The target is a GAF domain-containing protein from Dothideomycetes, and the sequence may cover only one domain.

Target: MGDSEFLANPLPGSTIDEIRARELYKYFRPPREDGRSPDPTLTAHAQLVAWRLDAERSMITLIDEEIQYFVAESTKTLDLDNAHEHDHPDDAVWAGCARVPKSGRLCEHTIAASPPESGGPACFEILDLSKDVRFDSLDFVSGPPHFKHYAGVPLRTRNGVNIGSIFVINRRIRPALTAKEWRILDVGTQAAVQCAKCLSLRWLYCRHHTSGISHVLPLS

Starting 66-residue minibinder: MIDLLEKLKKEDDDIDFENSETFKILKEKFFSNTSDGKDKKARQFLKKVKKSDKESLEILIEILSL

Backbone model:
Amino acid sequence: MGDSEFLANPLPGSTIDEIRARELYKYFRPPREDGRSPDPTLTAHAQLVAWRLDAERSMITLIDEEIQYFVAESTKTLDLDNAHEHDHPDDAVWAGCARVPKSGRLCEHTIAASPPESGGPACFEILDLSKDVRFDSLDFVSGPPHFKHYAGVPLRTRNGVNIGSIFVINRRIRPALTAKEWRILDVGTQAAVQCAKCLSLRWLYCRHHTSGISHVLPLS
Amino acid sequence: MIDLLEKLKKEDDDIDFENSETFKILKEKFFSNTSDGKDKKARQFLKKVKKSDKESLEILIEILSL
């Protein structure tokens, strides 16, 4: 359990963003550089989600106070052993392990979502991004790849804190996710949270194991 | 469930994946919609996840079962 740093202008209690960052850092050390290699286990889980939801692309992100970190991405045909191999150009890696601002993008809304009254996971879905004034000028909506459909579920820890998202995103319009499809995506979040815990341990092990070579694991 | 987890943890090599109960579940639950390459995709997937901790494998099996 990490301690929050003292703020120069303290507020009553911690903000939601500070709480999220503190919780996330129990599991994840932000990479010092862009372009780190994705975790192969998370990438496999993302591909599983793409297959189960019949989605074009599935992505897993972690979000601290201000930054969204893409930690895994797959399409149905992206080769899990060689990320440069795929059946169609549109199935290639899109974001990789990029870091982007949280604000003004989609997953900000996913981590802020409340569970619906009907039951099921907190979720955020846009059927056509090009028709939503909040998002229609995003580069990947107004330009290539021209994404239309987004469906995301927050990665929720046992302490009830949303530390990231898993989502599917599609260039083609598709029907809204069914209750079963939402449950599949929600179960995928549990795998992502558990894998983030293991990444913290693998980071420490791999750094120690590679003594004499100053290499850092992809996600930390 | 327990047998599936033990199989996943014991397999260091991929030689018997095609005949394993795990592979049958993958083909039936995850790759039923694929026309080609489903055996390759199932093998790649299992190779990537076989070193996961027990809790992660249980979650995977739940996804497979839905």

The target site combines a hydrophobic helical surface (Ala44, Leu48, Trp51), an acidic loop (Asp79, Leu80, Asp81) and a helical stretch from Lys180 to Cys198. Binder helices 1 and 2 meet the hydrophobic surface, helix 2 also reaches the loop, and helix 3 follows the last stretch. All structures and outcomes here are computed, not measured.

## Mutant 1: F30N and F45R

The predicted effect of F30N with F45R on binding, judged against the starting design, is a reduction. Both phenylalanines lie against target Leu48, with Phe30 also reaching Arg52 and Phe45 reaching Ala44. The mutant cannot be placed reliably, plausibly because polar replacements suit this surface poorly. The start remains the incumbent, the best design so far.

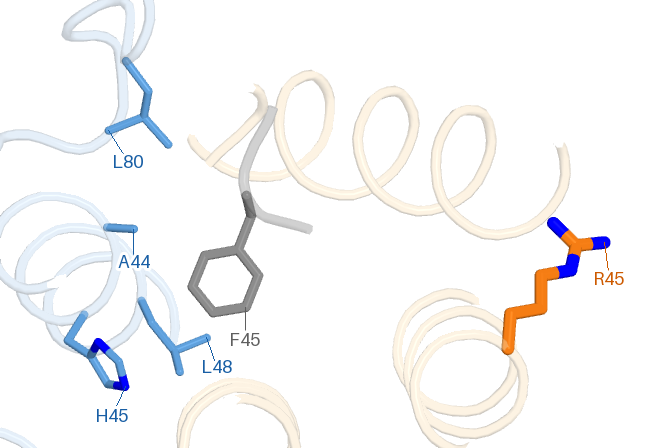
F45R, overlaid on the earlier pose, with the old side chain gray, the new one orange and target Ala44, His45, Leu48 and Leu80 blue. The close-ups each come from a single predicted structure, whose polar contacts are dashed; the text follows the consensus of the predictions, so the two can differ.

## Mutant 2: K41R and L64K

In predicted binding, K41R with L64K is neither a gain nor a loss, so the incumbent stays. Binder Arg41 keeps a hydrogen bond to the target backbone at Thr77, loses one at Leu78 and gains a salt bridge with Asp87, perhaps an even trade. Either residue at binder position 64 only grazes target Arg52.

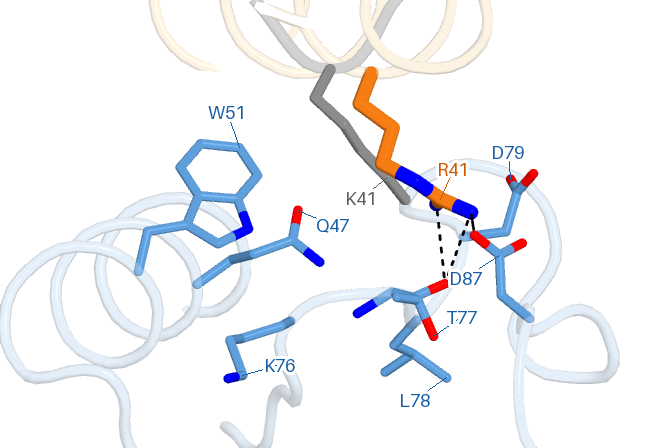
K41R beside target Thr77, Leu78 and Asp87.

## Mutant 3: Q44E and D53E

The short version for Q44E with D53E: binding is predicted to worsen. Binder Gln44 hydrogen-bonds to target Asp79 and Asp81, and binder Asp53 to Gln194. The mutant's placement is uncertain. Glutamate at 44 may repel the acidic loop, although the longer side chain at 53 could also contribute.

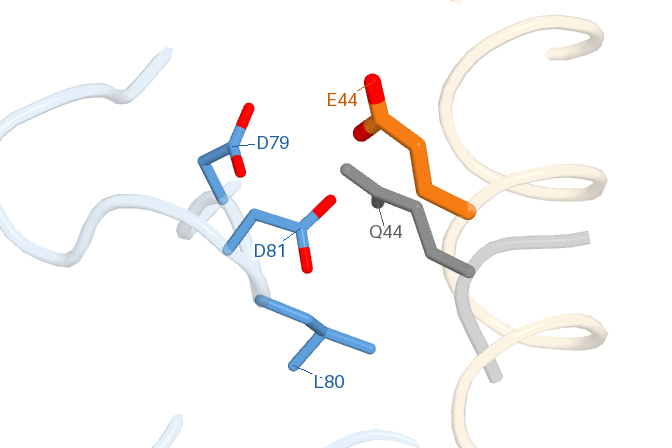
Q44E beside target Asp79, Leu80 and Asp81.

## Mutant 4: K48F and I63T

Versus the incumbent, K48F with I63T is predicted to bind worse. The mutations remove the charge that pairs with target Asp81 and shrink a hydrophobic side chain resting on target Leu48 and Val187. Either could explain why no dependable binding mode emerges.

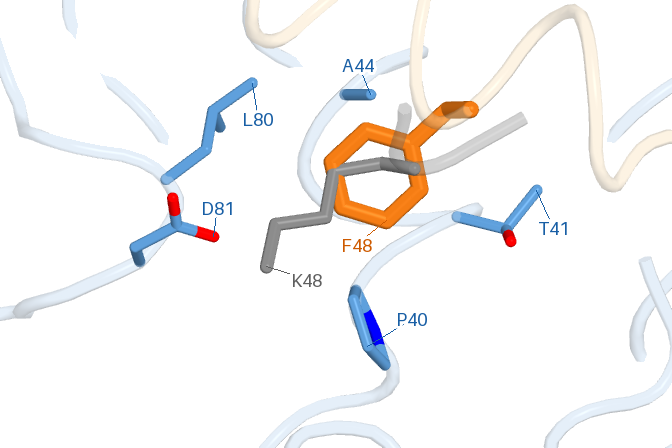
K48F beside target Pro40, Ala44, Leu80 and Asp81.

## Mutant 5: I59Y and E62Q

I59Y with E62Q is expected to render the binder more potent at binding the target. Binder Tyr59 retains contact with target Val187, Gln190 and Ala191 and extends to Gln194. Binder Gln62 stays on Val187 but gives up the salt bridge with Arg183. The ring's wider coverage may outweigh that loss, though neither mutation is tested alone. Both are carried forward.

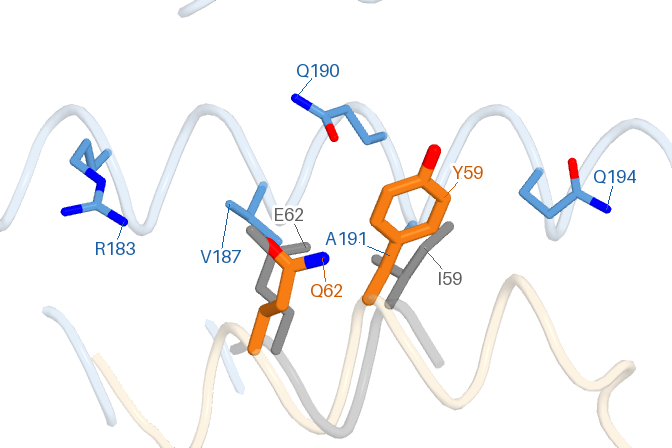
I59Y and E62Q beside target Arg183, Val187, Gln190, Ala191 and Gln194.

## Mutant 6: Q44L and Y59W

The modelled effect of Q44L with Y59W is a large reduction in binding. Leucine cannot reproduce glutamine's hydrogen bonds to target Asp79 and Asp81, and tryptophan may be too bulky near target Ala191. Without a trustworthy structure, both explanations remain inferences.

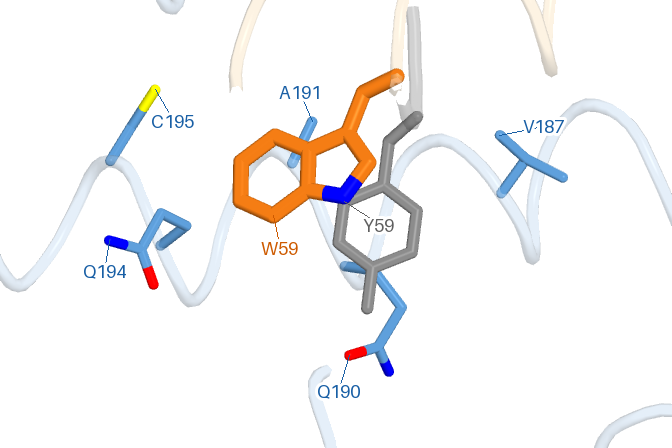
Y59W beside target Val187, Gln190, Ala191 and Gln194.

## Mutant 7: F45W and V49I

In computed binding, F45W with V49I is an improvement over the incumbent. Binder Trp45 keeps target Ala44 and Leu48, adds Trp51 and Leu80, and hydrogen-bonds to the Ala44 backbone, which a phenyl ring cannot do. Binder position 49 remains marginal, while Phe30 loses contact with target Leu48 and Trp51. The larger ring offers a plausible explanation, but its contribution is not isolated. Both mutations join the incumbent.

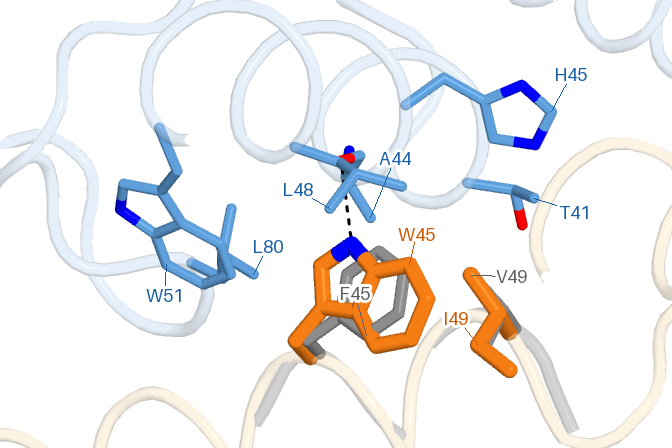
F45W and V49I beside target Ala44, His45, Leu48, Trp51 and Leu80.

## Mutant 8: E55Q and L60M

For E55Q with L60M, the prediction is worse binding. In the incumbent, binder Glu55 forms a salt bridge with target Arg158; glutamine loses it but still touches Gln194. Binder Met60 keeps leucine's contact with target His45 and adds Leu48, which apparently does not compensate.

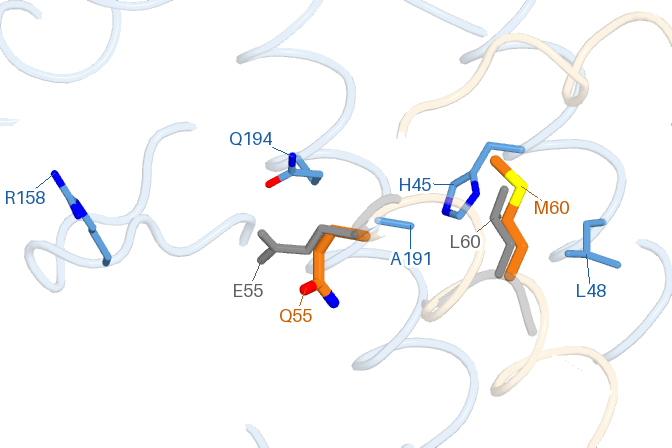
L60M and E55Q beside target His45, Leu48, Arg158 and Gln194.

## Mutant 9: W45Y and E55L

Versus the incumbent, W45Y with E55L is predicted to bind far worse. Tyrosine may be unable to match tryptophan's broad packing and its bond to target Ala44, while leucine cannot pair with target Arg158. The mutant's own contacts are unresolved.

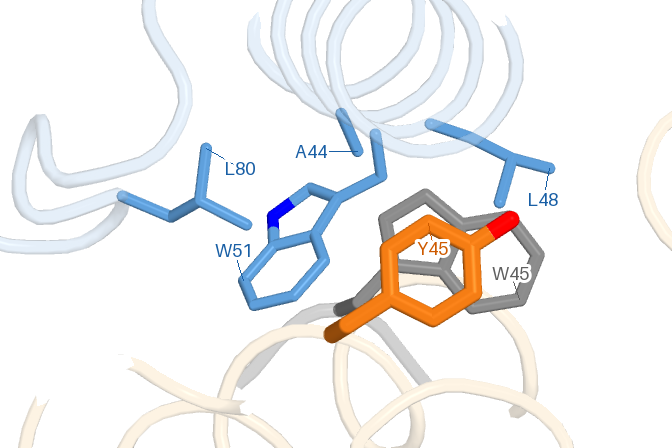
W45Y beside target Ala44, Leu48, Trp51 and Leu80.

## Mutant 10: E55Q and L66I

E55Q with L66I is expected to leave the binder about equally potent, and neither is kept. The bridge to target Arg158 disappears again. Binder Ile66 retains target Arg52, Arg183 and Ile184 and adds packing and a backbone hydrogen bond with Lys180, possibly offsetting the loss.

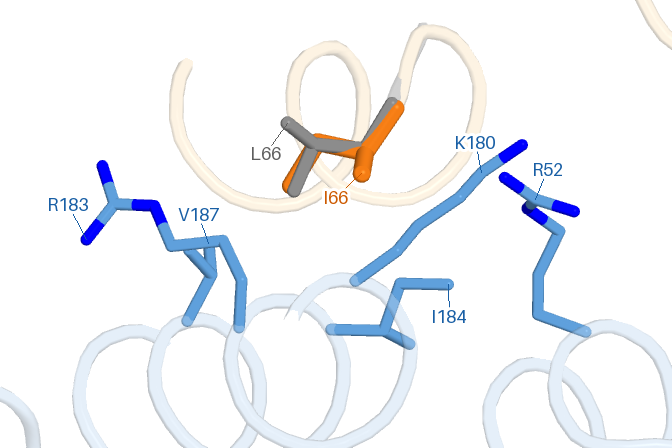
L66I beside target Arg52, Lys180, Arg183 and Ile184.

## Mutant 11: F31K and E55G

The computed effect of F31K with E55G is a reduction in binding. Binder position 31 loses target Trp51, and position 55 loses Arg158 and Gln194. Binder Trp45 also loses its bond to Ala44 and its contact with Leu80. Glycine may additionally destabilize helix 3.

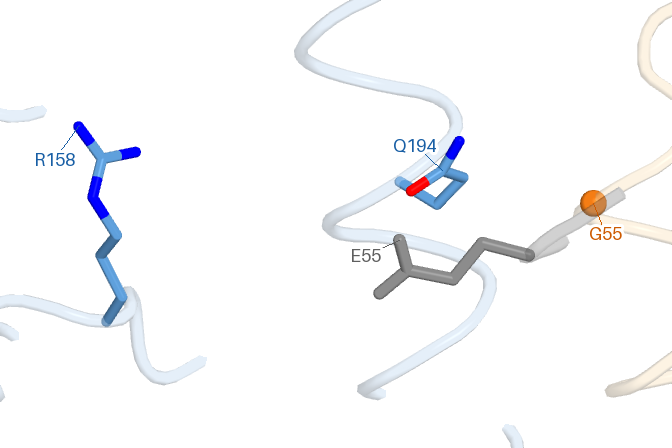
E55G beside target Arg158 and Gln194.

## Mutant 12: K41E and Q62H

In predicted binding, K41E with Q62H is a large step backward. Binder Lys41 contacts target Trp51 and hydrogen-bonds to the Thr77 backbone, while binder Gln62 rests on Val187. No reliable arrangement emerges for the mutant. Charge reversal near the acidic loop is a possible cause, but histidine cannot be excluded.

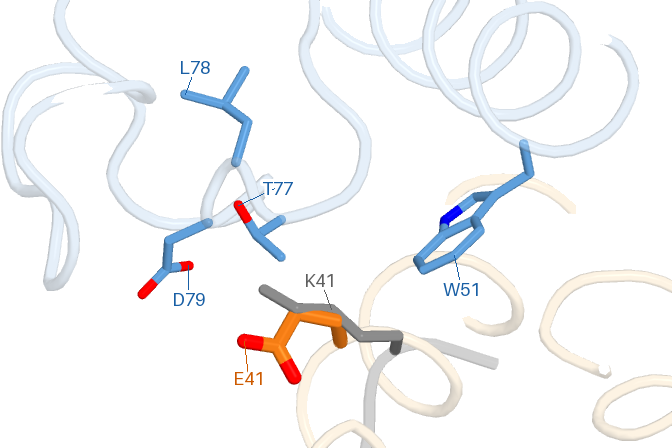
K41E beside target Trp51, Thr77, Leu78 and Asp79.

## Mutant 13: I49Y and L64Y

The short version for I49Y with L64Y: much worse predicted binding. Binder Ile49 only brushes target Ala44 and His45, and binder Leu64 lies against Leu48. These positions may lack room for aromatic rings, though the modelled complex is too uncertain to show it.

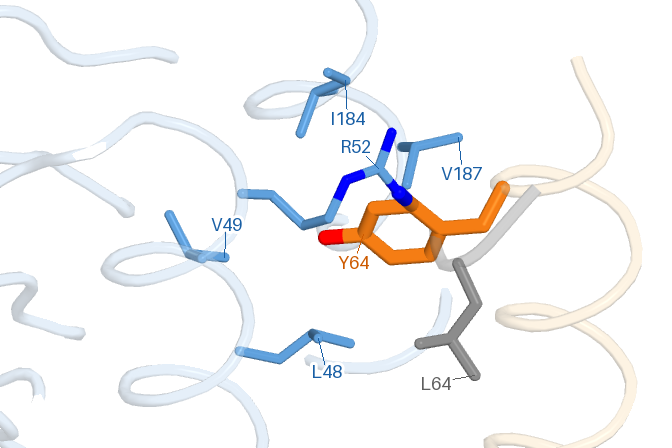
L64Y beside target Leu48, Arg52, Ile184 and Val187.

## Mutant 14: F31M and K48N

Versus the incumbent, F31M with K48N is predicted to bind better. Binder Asn48 replaces the salt bridge to target Asp81 with a hydrogen bond, keeps Leu80, trades Ala44 for Pro40 and gains a backbone hydrogen bond to Thr41. Binder Lys47 takes over the bridge, and Gln44 adds a bond to the target's Leu80 backbone. Target Trp51 loses binder positions 31 and 41 but regains Phe30. The gain may reflect this wider rearrangement. Both mutations are carried forward.

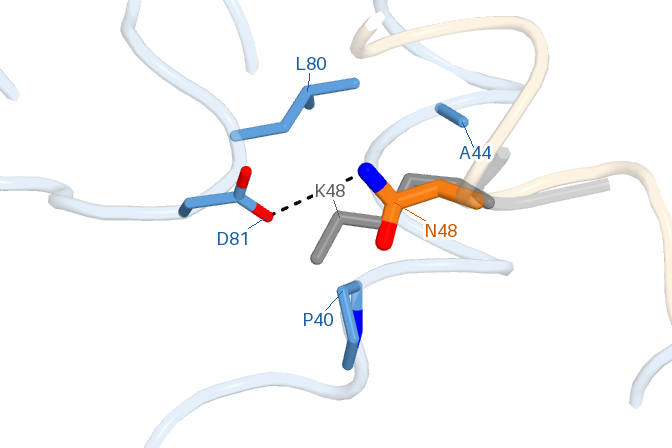
K48N beside target Pro40, Ala44, Leu80 and Asp81.

## Mutant 15: D53M and L60R

D53M with L60R is expected to render the binder far less potent. Binder Asp53 hydrogen-bonds to target Gln194 and touches Cys198, while binder Leu60 rests on His45. The mutant has no well-defined placement, perhaps because methionine forfeits that bond or arginine brings charge into a packed region.

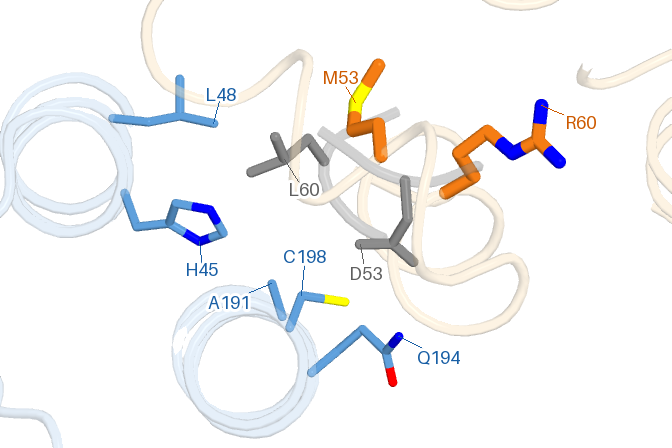
D53M and L60R, overlaid on the earlier pose, beside target His45, Leu48, Gln194 and Cys198.

## Mutant 16: K51L and E55Q

The predicted effect of K51L with E55Q is a large reduction in binding. Binder position 51 makes no persistent contact either way, and position 55 keeps target Gln194, with no Arg158 bridge to lose in this incumbent. Binder Asp53 loses target Cys198, while Ile49 gains target His45. These small shifts do not explain the drop.

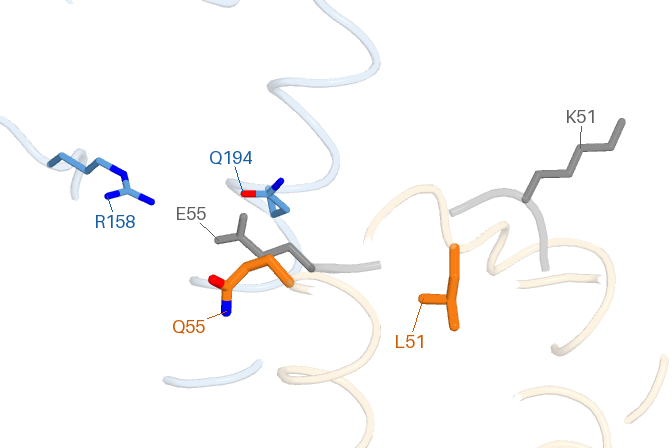
E55Q and K51L with target Arg158 and Gln194.

## The resulting design

Mutant 14 is the overall best, with far better predicted binding than the start. It carries F31M, F45W, K48N, V49I, I59Y and E62Q.

Final sequence: MIDLLEKLKKEDDDIDFENSETFKILKEKFMSNTSDGKDKKARQWLKNIKKSDKESLEYLIQILSL

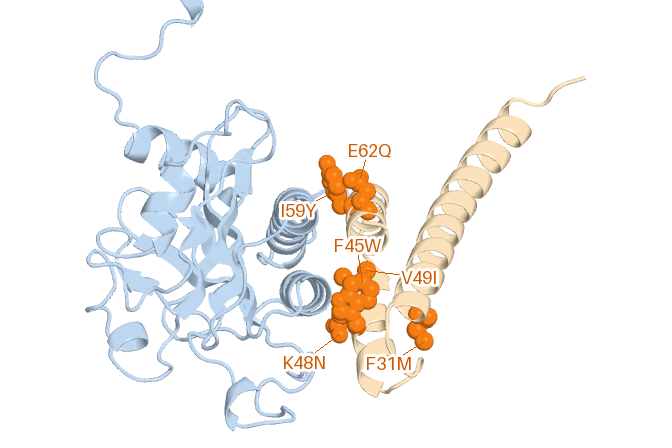
The final complex, with the target pale blue, the binder pale orange and the mutated side chains as orange spheres.

The predictions favor broad aromatic contacts: binder Trp45 across target Ala44, Leu48, Trp51 and Leu80, and binder Tyr59 from Val187 to Gln194. Hydrophobic binder residues at 30, 60, 63 and 66 complete the packing. Facing the acidic loop, they favor amides at 44 and 48 and positive side chains at 41 and 47. Near target Gln194, they favor retaining binder Asp53 and Glu55.

Because the mutations come in pairs, individual warnings are tentative. The predictions argue against acids at binder positions 41 and 44, polar replacements at 30, 45, 60 and 63, aromatic rings at 49 and 64, and hydrophobic replacements at loop positions 51 and 53.